# Reading a nanobody interface with a MaoC-like protein

The target is a MaoC-like domain-containing protein from Pseudomonadota.

Target sequence: MTALYTYDSFTPDRVLGHWEEPLDPGLLALWERLFGAQAQDAPARQAGLAVALMMRAYLNVVTPRPPGNIHARQALSVHGLPCSGERVRSTVRCVSKEMRGERRYLQLEVAGEGAGGRPLYTGRMNLIWAA

Starting nanobody: EVQLVESGGRLVRTGGSLRLSCAASGDTDFIFPVGWFRQAPGKEREVVAEIILYLGLTWHADFVKGRFTISRDNAKNTVYLQMNSLKPEDTAVYYCAAAQFLLKIGYKIHWGQGTQVTVSS

Here is the predicted structure of the unmutated complex.
Amino acid sequence: MTALYTYDSFTPDRVLGHWEEPLDPGLLALWERLFGAQAQDAPARQAGLAVALMMRAYLNVVTPRPPGNIHARQALSVHGLPCSGERVRSTVRCVSKEMRGERRYLQLEVAGEGAGGRPLYTGRMNLIWAA
Amino acid sequence: EVQLVESGGRLVRTGGSLRLSCAASGDTDFIFPVGWFRQAPGKEREVVAEIILYLGLTWHADFVKGRFTISRDNAKNTVYLQMNSLKPEDTAVYYCAAAQFLLKIGYKIHWGQGTQVTVSS
């Protein structure tokens, strides 16, 4: 039984948890099928892959969530690409939170590392939290 | 489960404009790589445009450059394809597809049923 993540559950500068998964060859094949042959820019493909890993880490760490959260803009830095089958360890951290009127603004950071701590991505998620 | 429903396809004249919609329903959290594809009679299916949701990154095929624009309504689970300066060679069934990375390790690809666009001379 896990308590719902409400706005009050978040503390700035605290790690919320970790998520580790291997880079699935099927995920790579999916990106090749949808984006790879027509996307000539490796950075766009790298960004898409990093977003997928970041969002899965968020979903698995910050749970359960109230319905109705709003995902605003995200910022992303890509430092490297994972290899097929490489285990990616992502860390989800609360950066800040702020009430603006009735809206509960929340900023999270997700940082992903590969084998030996090799930096892969750093993402900032700006959210409006529903409860 | 996730369902994708395209709409907006119809007959238009050369030079006209049309906006296609891809509405997602069901368990739609984080359906974020979305693409528009098309298939003309006797031709292979080809990617038209793609969007990586939340980042706002978009890509458009060269053959639609400057004429078509993919976009998203953040308040709705809907992705659009705005098509301007339509040509007869744009005649095709247009499909949307999305990857779902939600609930567990893994993914699913969802395809819509398609919507017919016909551009007359």

Every structure and outcome here reflects how a prediction model sees the interface, and none comes from an experiment.

## Around CDR3 and CDR2

The first mutant carries I105P in CDR3, and its predicted effect is neutral. Isoleucine only grazes the target's R56, and proline is just as lightly engaged with R56 and D24. Nearby, the binder's L102 gains a backbone hydrogen bond while its Y107 loses a bond to the target. A side chain this peripheral may simply matter little, and the starting sequence remains the working design.

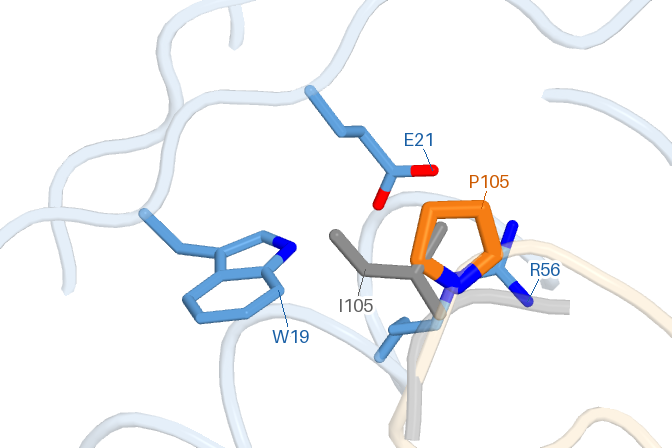
I105P near target W19, E21 and R56, with the old side chain in gray, the new one in orange and target residues in blue. Dashes in these pictures mark polar contacts in a single prediction; only those that persist from model to model count as bonds in the text.

With I52S in CDR2, computed binding goes down. Isoleucine rests against V51 in a target helix, whereas the serine mutant cannot be placed with confidence. Serine is small and polar, so it probably covers this greasy spot poorly. Isoleucine stays.

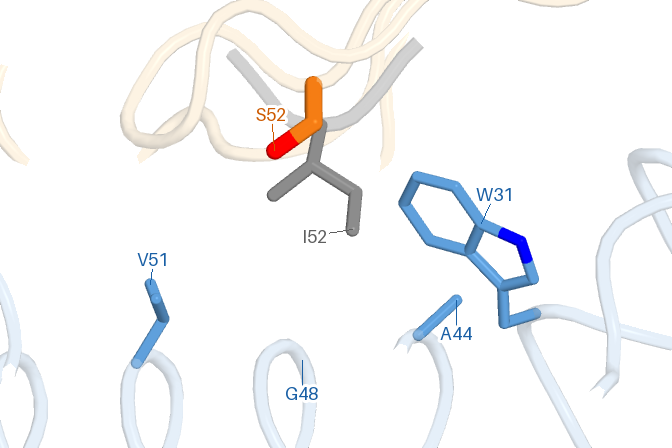
I52S with target residues W31, A44, G48 and V51.

Two positions along, Y54T leaves computed binding about level. Tyrosine lies against the target's loop residues H71 and Q74, and its backbone hydrogen-bonds to that of Q74. Threonine gives up H71 but still touches Q74 and forms a hydrogen bond with it, which may offset the missing ring. The mutation is not kept.

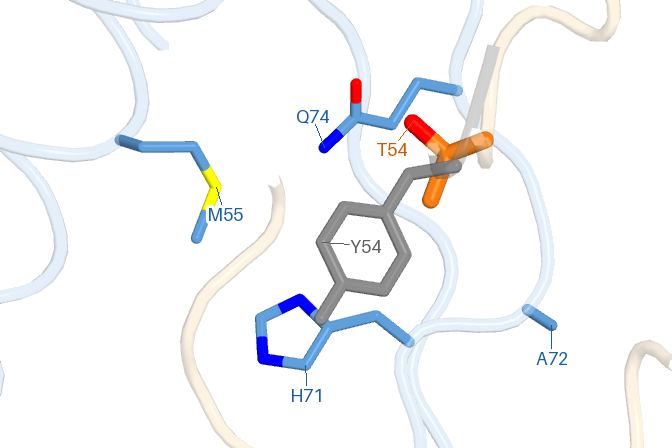
Y54T beside target M55, H71, A72 and Q74.

Next door, L55Y is neither superior nor inferior by the score. Leucine sits among the target's V51, Q74 and L76. Tyrosine keeps those partners, reaches M54 and A75 as well, and hydrogen-bonds to Q74. The added contacts bring no clear benefit, so the working design is unchanged.

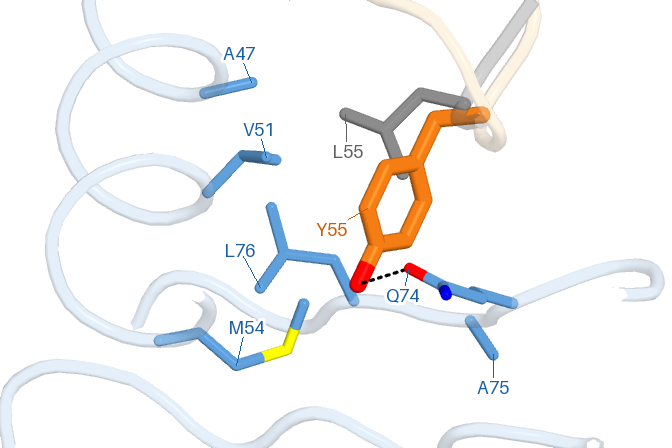
L55Y among target A47, V51, M54, Q74, A75 and L76.

In CDR3, F101E is computed to be unfavorable. Phenylalanine leans on the target's helical L27, while the glutamate mutant has no reliable modelled position. A likely reason is the cost of stripping water from a charged group to set it beside a hydrocarbon surface. The mutation is dropped.

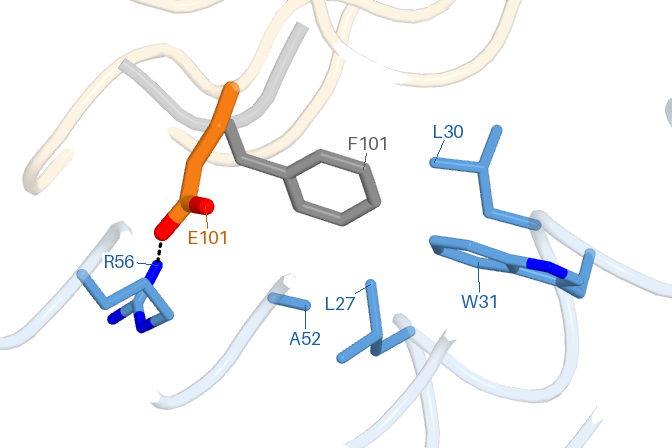
F101E with target L27, L30, W31, A52 and R56.

The CDR2 mutation L57I makes no real difference to computed binding. Leucine brushes the target's A47, and isoleucine settles against A44 instead. Farther off, the backbones of binder L103 and K104 gain hydrogen bonds to target N60 and R56, respectively. These gains do not show in the outcome, and leucine is retained.

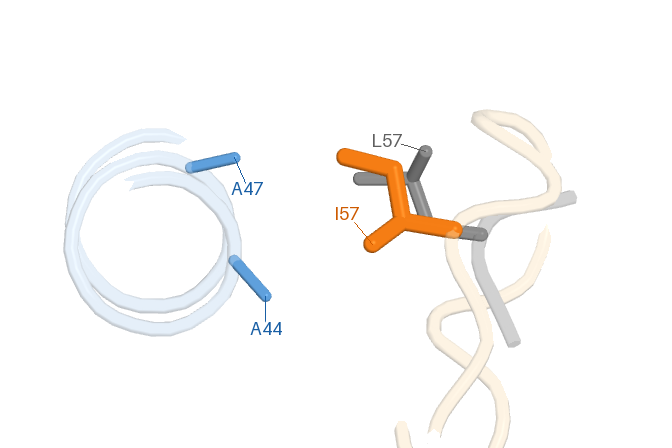
L57I next to target A44 and A47.

## CDR3 and the helix bearing target R56

Removing a side chain with L102G is computed to be neutral. This CDR3 leucine has no consistent partner on the target, and glycine only skims R56 and L59. The side chain appears to contribute little here, and the starting sequence continues as the working design.

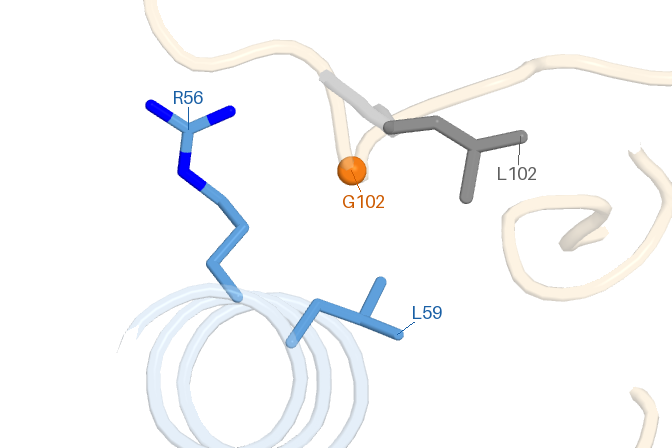
L102G near target R56 and L59.

For F101L, the predicted effect is positive. Where phenylalanine meets the target's L27, leucine contacts A52. The backbones of binder L102 and L103 now hydrogen-bond to target R56 and N60, and binder I52 picks up target W31.

Leucine stays hydrophobic, unlike glutamate, and is less bulky than phenylalanine, which may let CDR3 sit more comfortably along the helix. The hydrogen bonds are unlikely to be the whole story, since each also appears in a neutral mutant. F101L enters the working design.

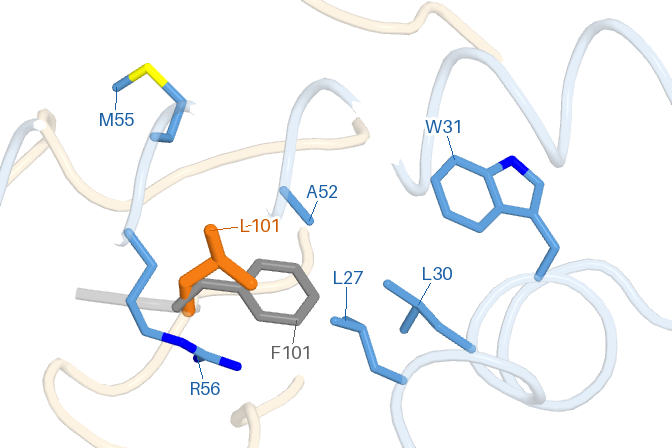
F101L among target L27, L30, W31, A52, M55 and R56.

On this new background, L102D is inferior by the score. Leucine's backbone hydrogen bond to target R56 gives way to a glancing contact, and aspartate forms no salt bridge with the arginine. The binder's L101 also loses target A52, its L103 loses the bond to N60, and its K104 comes away from W19. Glycine is tolerated here, albeit before F101L, so the trouble may be that aspartate disturbs the loop, more than that leucine is missing. L102 stays.

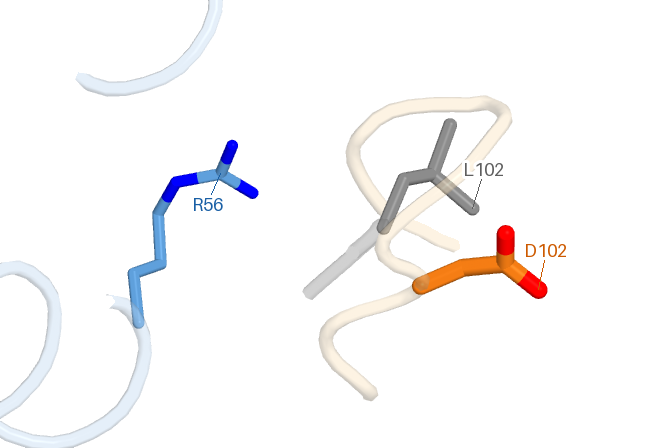
L102D beside target R56.

## The binder's tyrosines and the base of CDR3

Back in CDR2, Y54F has a negligible predicted effect. In the working design, tyrosine touches target M55, H71 and Q74. Phenylalanine keeps H71, Q74 and the bond between the backbones, although M55 drops away and binder L55 loses target A47. The hydroxyl seems dispensable, but tyrosine is carried forward.

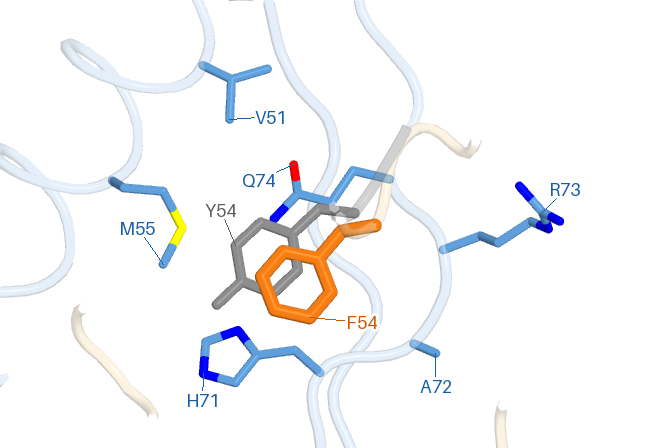
Y54F with target V51, M55 and the loop from H71 to Q74.

Computed binding goes down with Y107P in CDR3. Tyrosine lies along the target's helical G26, L30 and R33 and hydrogen-bonds to R33, whereas proline contacts only L27 and L30. Losses elsewhere include the bond from binder L103 to target N60. Proline lacks tyrosine's reach and polar tip and also restricts the backbone, and any of these could contribute. The working design keeps Y107.

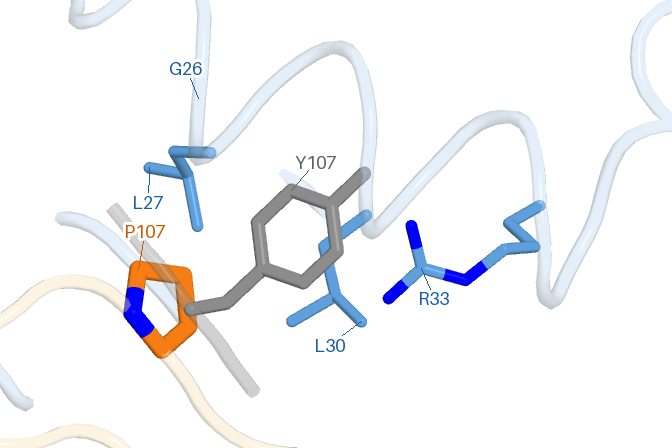
Y107P against target G26, L27, L30 and R33.

At the base of CDR3, A99G comes out about equal by the score. Alanine's methyl group touches target L30, and glycine has no lasting contact. That small patch of packing is apparently expendable, though removing it gains nothing, so alanine remains.

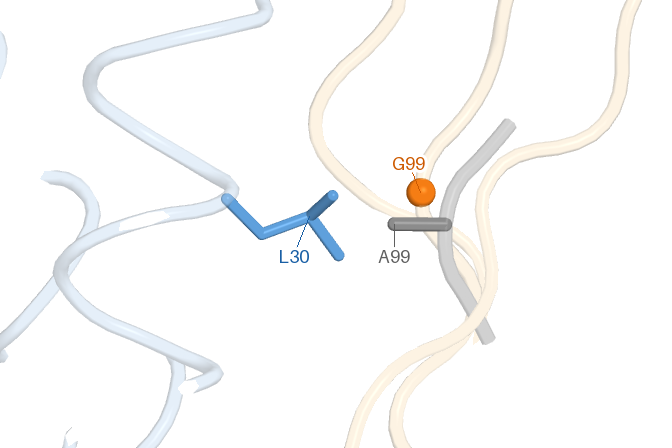
A99G next to target L30.

## CDR2 and the surface around target Q74

L55I is computed to be favorable and joins F101L in the working design. Leucine contacts target A47, V51, Q74 and L76, and isoleucine holds all but A47. Over in CDR3, binder Y107 gains target L27. The contacts do not readily explain the improvement. Isoleucine branches closer to the backbone, and that shape may suit this largely nonpolar site better than leucine or tyrosine does.

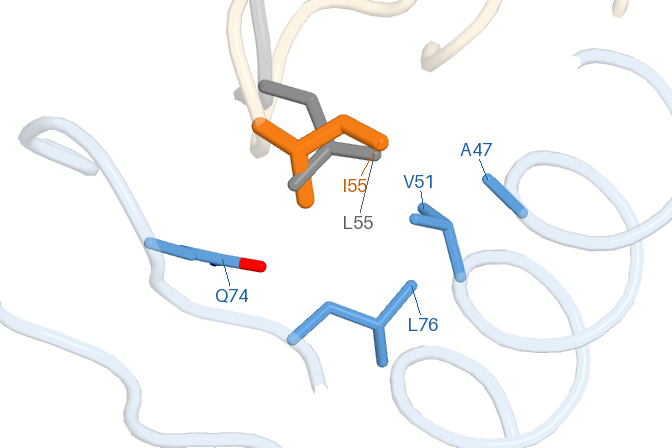
L55I among target A47, V51, Q74 and L76.

With isoleucine now beside it, Y54F is tried again, and computed binding holds steady. Both rings contact target M55, H71 and Q74, and both residues make the backbone bond to Q74. Binder D29 loses its contact with target L59 at no evident cost. The hydroxyl looks optional in this setting too, and the mutation is not adopted.

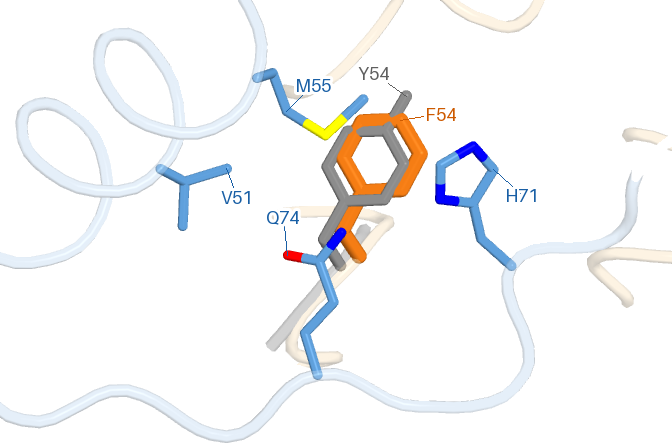
Y54F beside target V51, M55, H71 and Q74.

## The patch at target W31 and F35

In CDR1, the P33L mutant is superior by the score. Proline touches only the target's W31, while leucine spans L30, W31 and F35. Binder Y107 also regains its hydrogen bond to the backbone of target G26. In exchange, binder F32 loses target V51, and binder D29 loses both target L59 and a salt bridge with R65.

Fuller coverage of this hydrophobic helix face plausibly outweighs those losses, and freeing the backbone from proline's ring may help too. P33L becomes part of the working design.

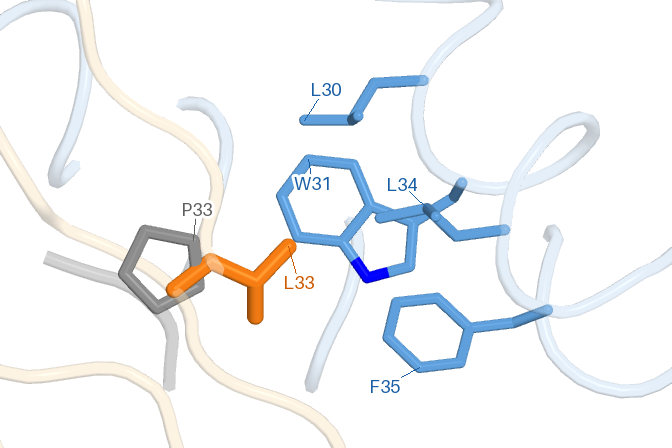
P33L against target L30, W31, L34 and F35.

The predicted effect of E50F, in CDR2, is neutral. Glutamate hydrogen-bonds to target W31 and rests against F35. Phenylalanine trades that bond for nonpolar contact with W31, F35 and A44. Meanwhile, binder L103 gains target L59, but binder L33 loses L30 and binder L101 loses R56 on the target. The gains and losses seem to cancel, and glutamate stays.

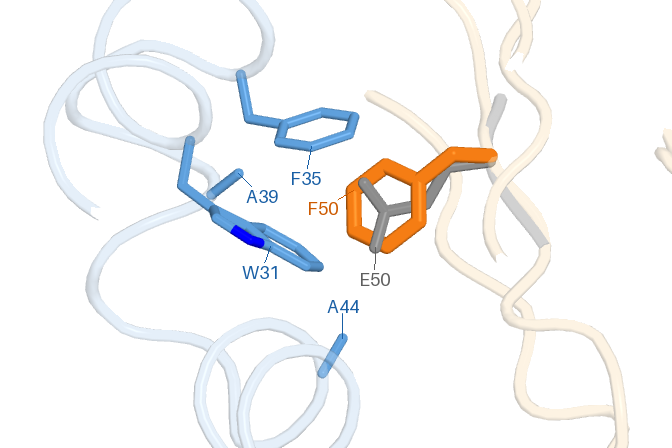
E50F with target W31, F35, A39 and A44.

## The whole interface

The best design in the series combines P33L, L55I and F101L, and its computed binding is far better than that of the starting nanobody.

Final sequence: EVQLVESGGRLVRTGGSLRLSCAASGDTDFIFLVGWFRQAPGKEREVVAEIILYIGLTWHADFVKGRFTISRDNAKNTVYLQMNSLKPEDTAVYYCAAAQLLLKIGYKIHWGQGTQVTVSS

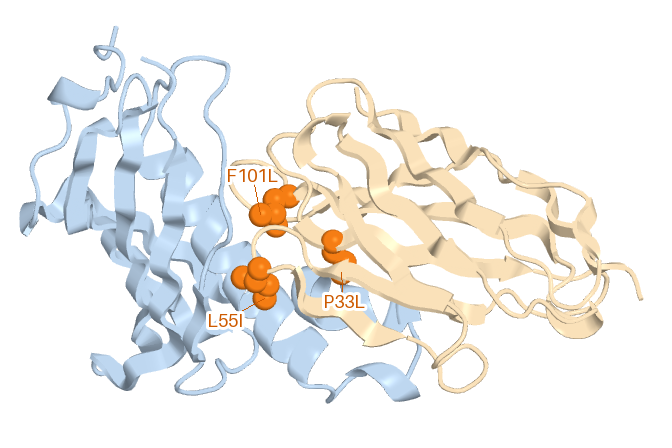
The final complex, with the target in pale blue, the binder in pale orange and the side chains of P33L, L55I and F101L as orange spheres.

Against this target, the predictions favor branched hydrophobic side chains facing its nonpolar patches. Leucine at binder position 33 covers target L30, W31 and F35. Isoleucine at binder 52 lies along the target helix from A44 to V51, and isoleucine at 55 bridges target V51, Q74 and L76. At binder 101, leucine against target A52 and R56 is preferred to the larger phenylalanine.

The predictions also favor keeping CDR3 close along the target helices, with binder Y107 across target G26, L27 and L30, and the backbones of binder L102 and L103 bonded to target R56 and N60. There is more freedom at binder positions 50, 54, 57, 99 and 105, at least for the replacements tried.

The choices to avoid, by these predictions, are a small polar serine at binder 52, acidic side chains at 101 or 102, and proline at 107. Extra bulk is no shortcut either: tyrosine at 55 touches more of the target for no computed gain, while isoleucine touches less and is favored.